# Mutations in a nanobody designed against an SCP2 domain-containing protein

Target, an SCP2 domain-containing protein from Triparma: MSNVDAIFLKIKEALISSNGAKLTRKFPGSCKFIVDCKGSTKILRISLKAKPIVVETGGDAEEKSDLVVTCSDDTFVKLFDGSLKPQQAFVKKLIKIKGKMSLAMKLQAVVKGVRMYGTRAKL

Starting nanobody (the binder), numbered sequentially along the chain: QVQLQESGGGSVQAGGSLRLSCVASGSISSILSTDWYRQAPGKQRELVAGINIFGDTDYGDFVKGRFTISRDNAKNTVYLQMDSLKPEDTAVYYCAALVLRGGEFGPEYWGHGTQVTVSS

Modelled complex:
């Protein structure tokens, strides 16, 4: 299992967890992560307004999302381990963000919430 | 704090053109991206176009090459050139800015909107 696949699973687990409703309310929209894995592409699609919520790998790159985030696998890992903040990644052009930029602040909060998921259990 | 003021709306016949302006004031150096949205009565707000600090642009699918977003940094103004207008383009058009605050993505700021009306 790649580091990207492991992070996709962590995102899904965090969003469906007992505390996931808090994260879901922070981002009333849809998002697609497009991750370049050194010659291949991994996609995670999230829709928190859908019932049931959608957290699925793969799918059509042309499917609509409110926000589309594109980056390398190395950048993706750093966003979710906390060594790189999303706005720093954006300013340094390590991520490309398309769509409703008004949702970027809310997605940032979800990323932080996912990163913190299970942190106390690691101690 | 960022204030945004839209202008350039009005009435035009189908096939006509309008140029919308969004003038930013206040803490404008914190702006990372400026978008145009539109909302017609009874419809949801939809993205028309956006431009970020790098000059990258994005357009809603319905635009189909008819609209062009641009930025004049000297005037702190983002423009939306709308050509080949259709009656379905009738809506209130809003500009919105995403800002940097405290080293994170901050809240978005919105203008009050400008009406565009396209008659057949």
């Amino acid at each position: 299992m790649s580091n990207v696949d492991a992070i996709f699973l962590k995102i899904k687990e965090a969003l469906i967890s007992s505390n996931g409703a808090k994260l879901t309310r922070k981002f009333p929209g849809s998002c697609k992560f497009i991750v370049d894995c050194k010659g291949s592409t991994k996609i995670l699609r999230i829709s928190l307004k859908a019932k049931p919520i959608v957290v699925e790998t793969g799918g059509d790159a042309e499917e609509k999302s409110d926000l589309v985030v594109t980056c390398s696998d190395d950048t993706f890992v750093k966003l979710f381990d906390g060594s790189l903040k999303p706005q720093q990644a954006f300013v340094k052009k390590l991520i490309k963000i398309k769509g409703k930029m008004s949702l970027a602040m809310k997605l940032q909060a979800v990323v932080k919430g996912v990163r913190m998921y299970g942190t106390r259990a690691k101690l | 704090q960022v204030q945004l003021q839209e202008s350039g709306g009005g009435s035009v016949q189908a096939g006509g053109s309008l140029r919308l302006s969004c003038v930013a004031s206040g803490s404008i150096s914190s702006i990372l991206s400026t978008d145009w949205y539109r909302q017609a009565p009874g419809k949801q707000r939809e993205l028309v176009a956006g431009i970020n600090i790098f000059g990258d642009t994005d357009y809603g699918d319905f635009v189909k090459g008819r609209f062009t977003i641009s930025r004049d940094n000297a005037k702190n103004t983002v423009y939306l050139q709308m050509d080949s207008l259709k009656p379905e383009d009738t809506a209130v058009y809003y500009c919105a800015a995403l800002v940097l605050r405290g080293g994170e993505f901050g809240p978005e700021y919105w203008g009050h909107g400008t009406q565009v009306t396209v008659s057949s």

All structures and binding effects described here were computed, and only experiments could confirm them.

## Step 1: Asp56Tyr

Binder Asp56, in CDR2, had no steady contact with the target. Replacing it with tyrosine gave a large predicted loss against the starting design. The variant could not be placed on the target with confidence, so no contacts were available to explain the result.

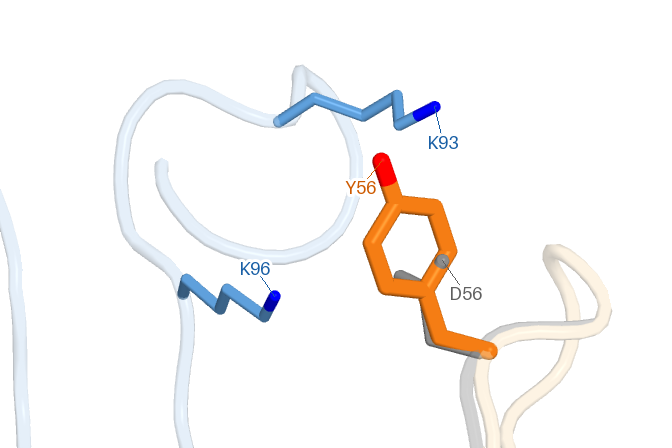
Asp56Tyr overlaid on the earlier pose near target Lys93 and Lys96, with the old side chain in gray, the new one in orange and target residues in blue. These views use one predicted model apiece and draw its polar contacts as dashes; only those that persist from model to model count as bonds in the text.

## Step 2: Asn52Met

In CDR2, binder Asn52 lay against Phe90 on a target helix. The methionine variant was a far poorer predicted binder, and the starting design remained the running best. No reliable binding mode emerged. Methionine might seem a natural partner for an aromatic ring, but this position may need a shorter, polar side chain.

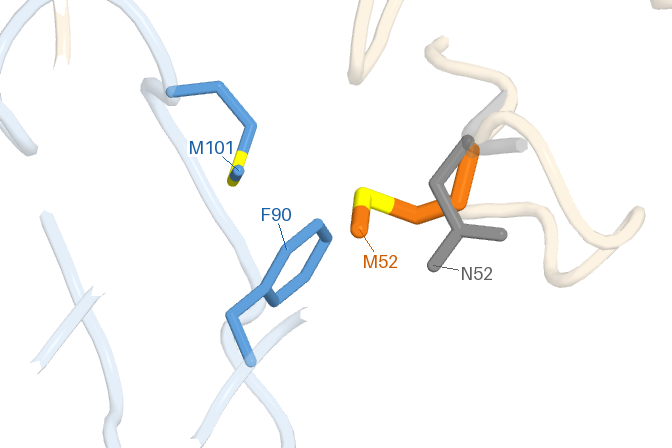
Asn52Met overlaid on the earlier pose, with target Phe90 and Met101.

## Step 3: Leu100Ser

Binder Leu100, in CDR3, rested against target Gln87. Its mutation to serine produced a large predicted gain, and this variant became the running best.

Serine kept the Gln87 contact. Elsewhere, binder Ile53 reached target Phe90 and binder Leu98 reached target Met105, while framework Leu47 left target Gly99. A small hydroxyl side chain probably suited the polar glutamine better, and its reduced bulk may have let neighboring residues settle onto the hydrophobic surface.

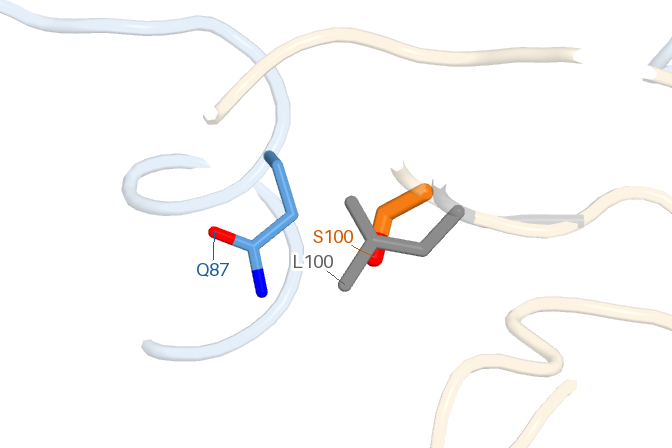
Leu100Ser beside target Gln87.

## Step 4: Asp56Tyr

Binder Asp56 still lacked a steady target contact when tyrosine was tried again, now alongside Ser100. The mutation was computed to be strongly unfavorable and was discarded.

This time the ring lay against Lys96 on a target strand, so a new contact did not in itself mean a better design. In both backgrounds, removing a negative charge near a lysine-rich stretch of the target may have been costly, or the ring may have been too bulky.

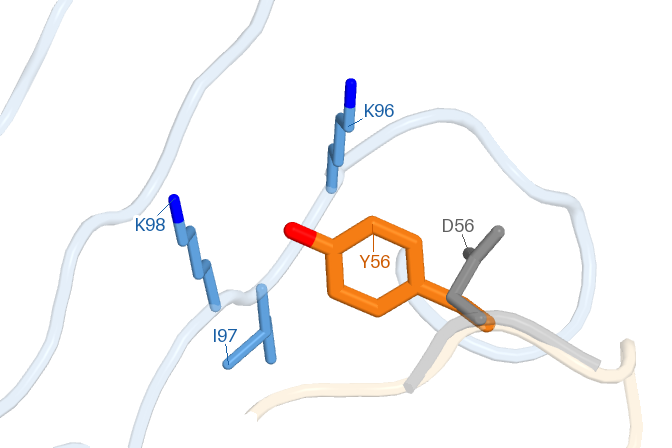
Asp56Tyr with target Lys96, Ile97 and Lys98.

## Step 5: Phe54Trp

Binder Phe54, in CDR2, touched target Phe90, Val91 and Lys93, where a helix gives way to a loop. Tryptophan was predicted to be neutral and was not carried forward.

It retained those contacts and added a hydrogen bond to the Phe90 backbone, while the backbone of binder Thr57 formed one with target Lys98. The site evidently had room for a larger ring, but the added bonds brought no clear advantage.

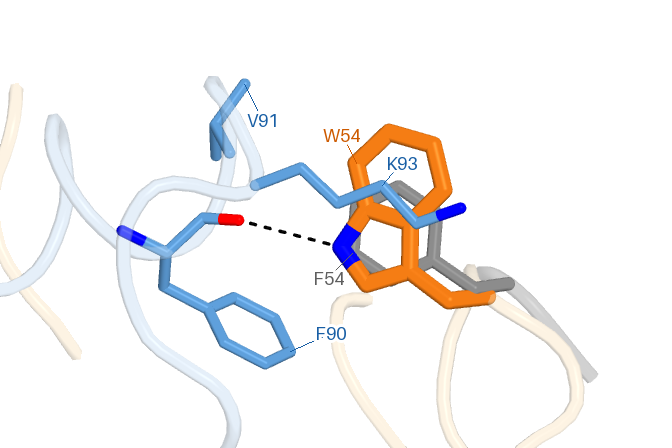
Phe54Trp with target Phe90, Val91 and Lys93.

## Step 6: Leu98Tyr

In CDR3, binder Leu98 sat against the helical target residues Met101 and Met105. A large predicted loss followed its replacement by tyrosine, so leucine stayed.

The ring touched both methionines and also target Ser102. However, binder Glu108 lost its contact with Ser102, and the backbone hydrogen bond between binder Gly103 and target Gln87 disappeared. The larger, stiffer side chain probably displaced other parts of CDR3.

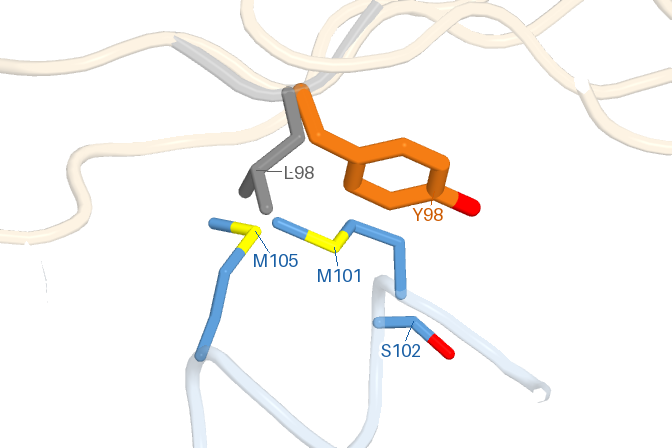
Leu98Tyr with target Met101, Ser102 and Met105.

## Step 7: Asp35Gly

Binder Asp35, in CDR1, had hydrogen-bonded to the backbone of target Met101 in the starting design but only grazed that residue in the running best. Glycine was predicted to be highly deleterious and was rejected.

The variant had no dependable placement on the target. So light a contact did not explain the loss, although removing the side chain may have left a gap or loosened the nanobody's own structure.

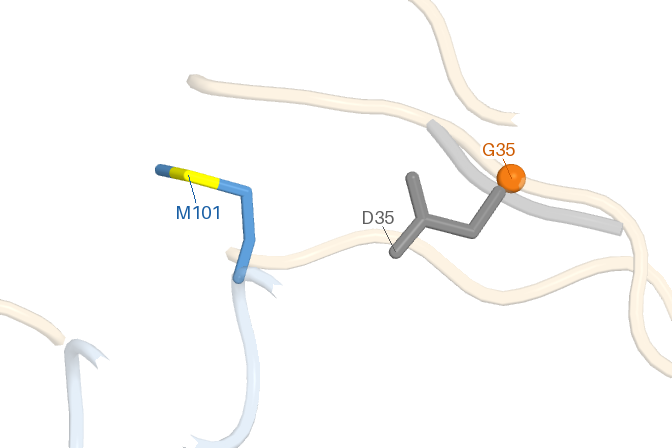
Asp35Gly overlaid on the earlier pose near target Met101.

## Step 8: Phe105Leu

Binder Phe105, in CDR3, nestled among target Pro86, Gln87, Phe90, Ile97, Ala104, Met105 and Gln108, and its backbone hydrogen-bonded to Gln108. With leucine here, the design was a much poorer predicted binder and was set aside.

Leucine preserved the hydrogen bond and the contacts with Pro86, Gln87 and Gln108, but no longer reached Phe90, Ile97, Ala104 or Met105. Binder Asp35 gained contact with target Met101, which did not compensate. Hydrophobicity alone seemed insufficient, as the pocket probably needed the length and flat face of the ring.

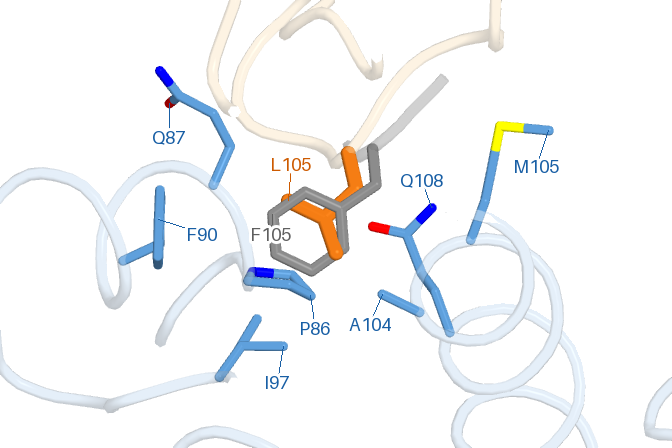
Phe105Leu among target Pro86, Gln87, Phe90, Ile97, Ala104, Met105 and Gln108.

## Step 9: Gly102Asn

Binder Gly102, in CDR3, made only glancing contact with Lys85 in a target loop. Mutation to asparagine left predicted binding essentially unchanged, and glycine was retained. Asparagine was similarly remote from Lys85, suggesting that this position faced mostly solvent.

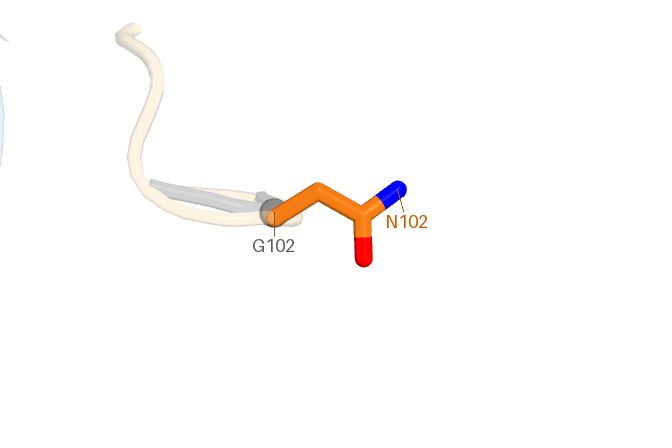
Gly102Asn, with no target residue close enough to be drawn.

## Step 10: Phe105Arg

Binder Phe105, still seated in the pocket lined by target Phe90, Ile97, Ala104 and Met105, was next changed to arginine. The result was a large predicted loss, and phenylalanine was kept.

The variant's position on the target was uncertain. Burying a charge in this largely nonpolar pocket would probably be costly, and arginine, like leucine, could not reproduce the shape of the phenyl ring.

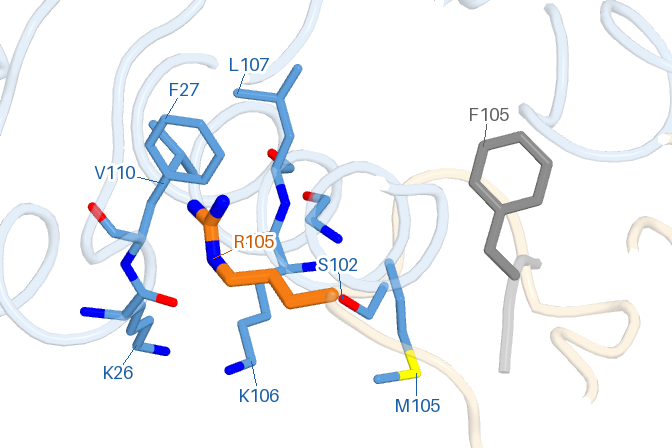
Phe105Arg overlaid on the earlier pose, with target residues including Lys26, Phe27, Ser102, Met105 and Lys106.

## Step 11: Glu108Tyr

Binder Glu108, in CDR3, contacted Ser102 on a target helix. Tyrosine was computed to be favorable, and the design carrying Ser100 and Tyr108 became the running best.

Tyrosine kept the Ser102 contact, hydrogen-bonded to that residue's backbone and extended onto target Met105. Meanwhile, binder Asp58 lost its contact with target Lys98 and its hydrogen bond to the target Gly99 backbone, and simply rested against Gly99. The gain plausibly arose because tyrosine could both cover nonpolar surface and donate a hydrogen bond, which glutamate is poorly equipped to do.

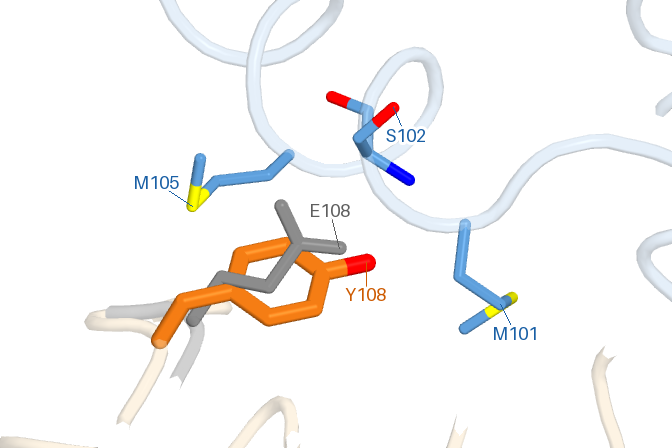
Glu108Tyr with target Met101, Ser102 and Met105.

## Step 12: Glu104Ser

Binder Glu104, in CDR3, formed a salt bridge with target Lys85. The serine variant was a poorer predicted binder and was not adopted. Serine only brushed target Gln87 and Gln108. Being short and uncharged, it could not replace the ion pair, which was the likely source of the loss.

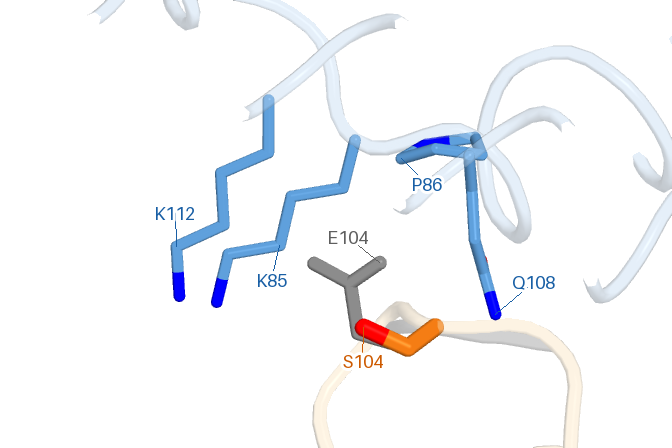
Glu104Ser with target Lys85, Pro86, Gln108 and Lys112.

## Step 13: Asp58Asn

In CDR2, binder Asp58 lay against Gly99 in a target loop. The change to asparagine was predicted to be neutral, leaving the running best as it was. Asparagine made only faint contact with target Gly99 and Lys100. Since the mutation removed a charge while preserving size, that charge appeared to contribute little here.

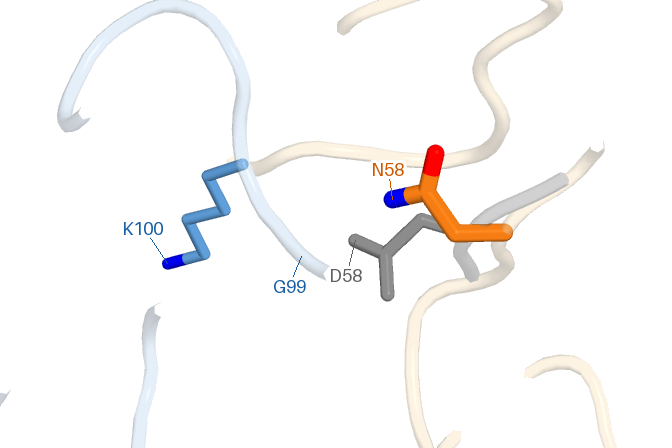
Asp58Asn near target Gly99 and Lys100.

## Step 14: Phe54Gln

Binder Phe54, whose ring touched target Phe90, Val91 and Lys93, was replaced by glutamine. This mutation was predicted to be beneficial and joined Ser100 and Tyr108 in the running best.

Glutamine stayed against Phe90 and hydrogen-bonded to the backbone at target Phe90, Ile95 and Ile97. Binder Asn52 gained a hydrogen bond to the Ile97 backbone and contact with target Met101, and binder Ile53 reached target Val91. A hydrogen bond between framework Tyr37 and target Ser102 was lost. Together with the neutral tryptophan result, this suggested that the site tolerated rings but preferred a slim, flexible amide able to reach exposed backbone groups.

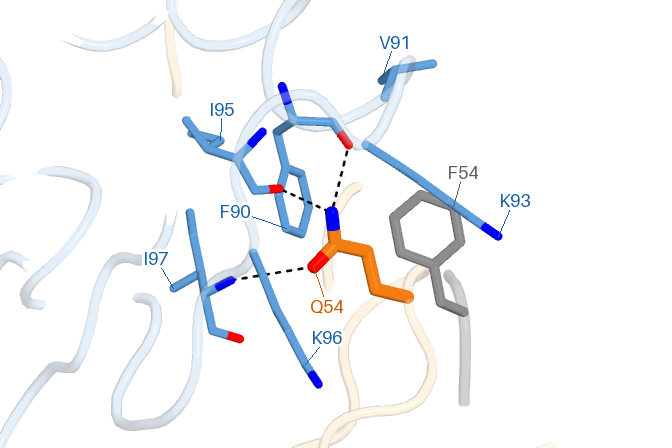
Phe54Gln with target Phe90, Val91, Lys93, Ile95, Lys96 and Ile97.

## Step 15: Gly106Thr

Binder Gly106, next to Phe105 in CDR3, lightly touched target Met105. Threonine was computed to be very unfavorable, and glycine remained. No trustworthy complex was obtained. A branched side chain may have crowded the target helix or prevented a backbone conformation needed to seat Phe105.

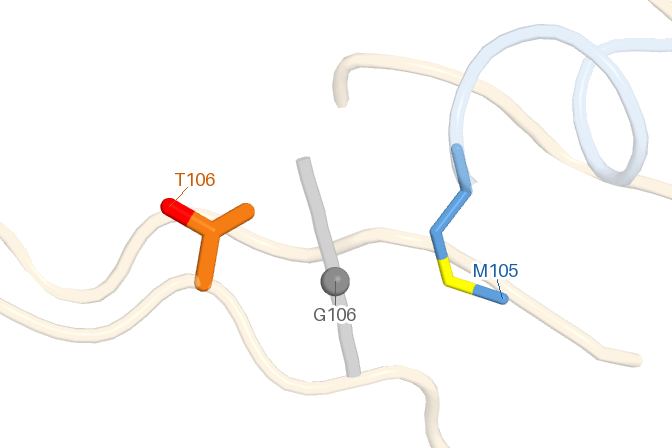
Gly106Thr overlaid on the earlier pose near target Met105.

## The design with Phe54Gln, Leu100Ser and Glu108Tyr

The best design overall was a far better predicted binder than the starting nanobody, and its interface was modelled with confidence.

Final sequence: QVQLQESGGGSVQAGGSLRLSCVASGSISSILSTDWYRQAPGKQRELVAGINIQGDTDYGDFVKGRFTISRDNAKNTVYLQMDSLKPEDTAVYYCAALVSRGGEFGPYYWGHGTQVTVSS

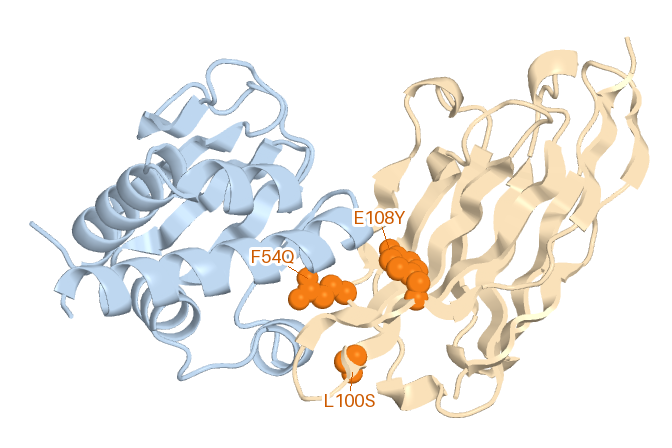
The final complex, with the target in pale blue, the binder in pale orange and the side chains that differ from the start as orange spheres.

## What the predictions favor against this target

The predictions favored an aromatic anchor at binder position 105, with phenylalanine filling the pocket formed by target Phe90, Ile97, Ala104 and Met105. Around it, they favored leucine at binder position 98 against target Met101 and Met105, a small polar residue at 100 beside target Gln87, and tyrosine at 108 on target Ser102 and Met105. An acidic side chain was preferred at binder position 104, where glutamate paired with target Lys85 earlier and with Lys112 in the final model.

In CDR2, the preferred side chains were amides, Asn52 and Gln54, which touched target Phe90 while hydrogen-bonding to nearby backbone. Binder Asp56 was also worth keeping, and in the final model it contacted target Lys98 and bonded to the Gly99 backbone. Binder positions 58 and 102 accepted asparagine without predicted benefit.

The changes to avoid in the binder were leucine or arginine at 105, tyrosine at 56 or 98, methionine at 52 and serine at 104. The predictions also argued against altering Asp35 to glycine or Gly106 to threonine, even though these binder residues made little direct contact with the target.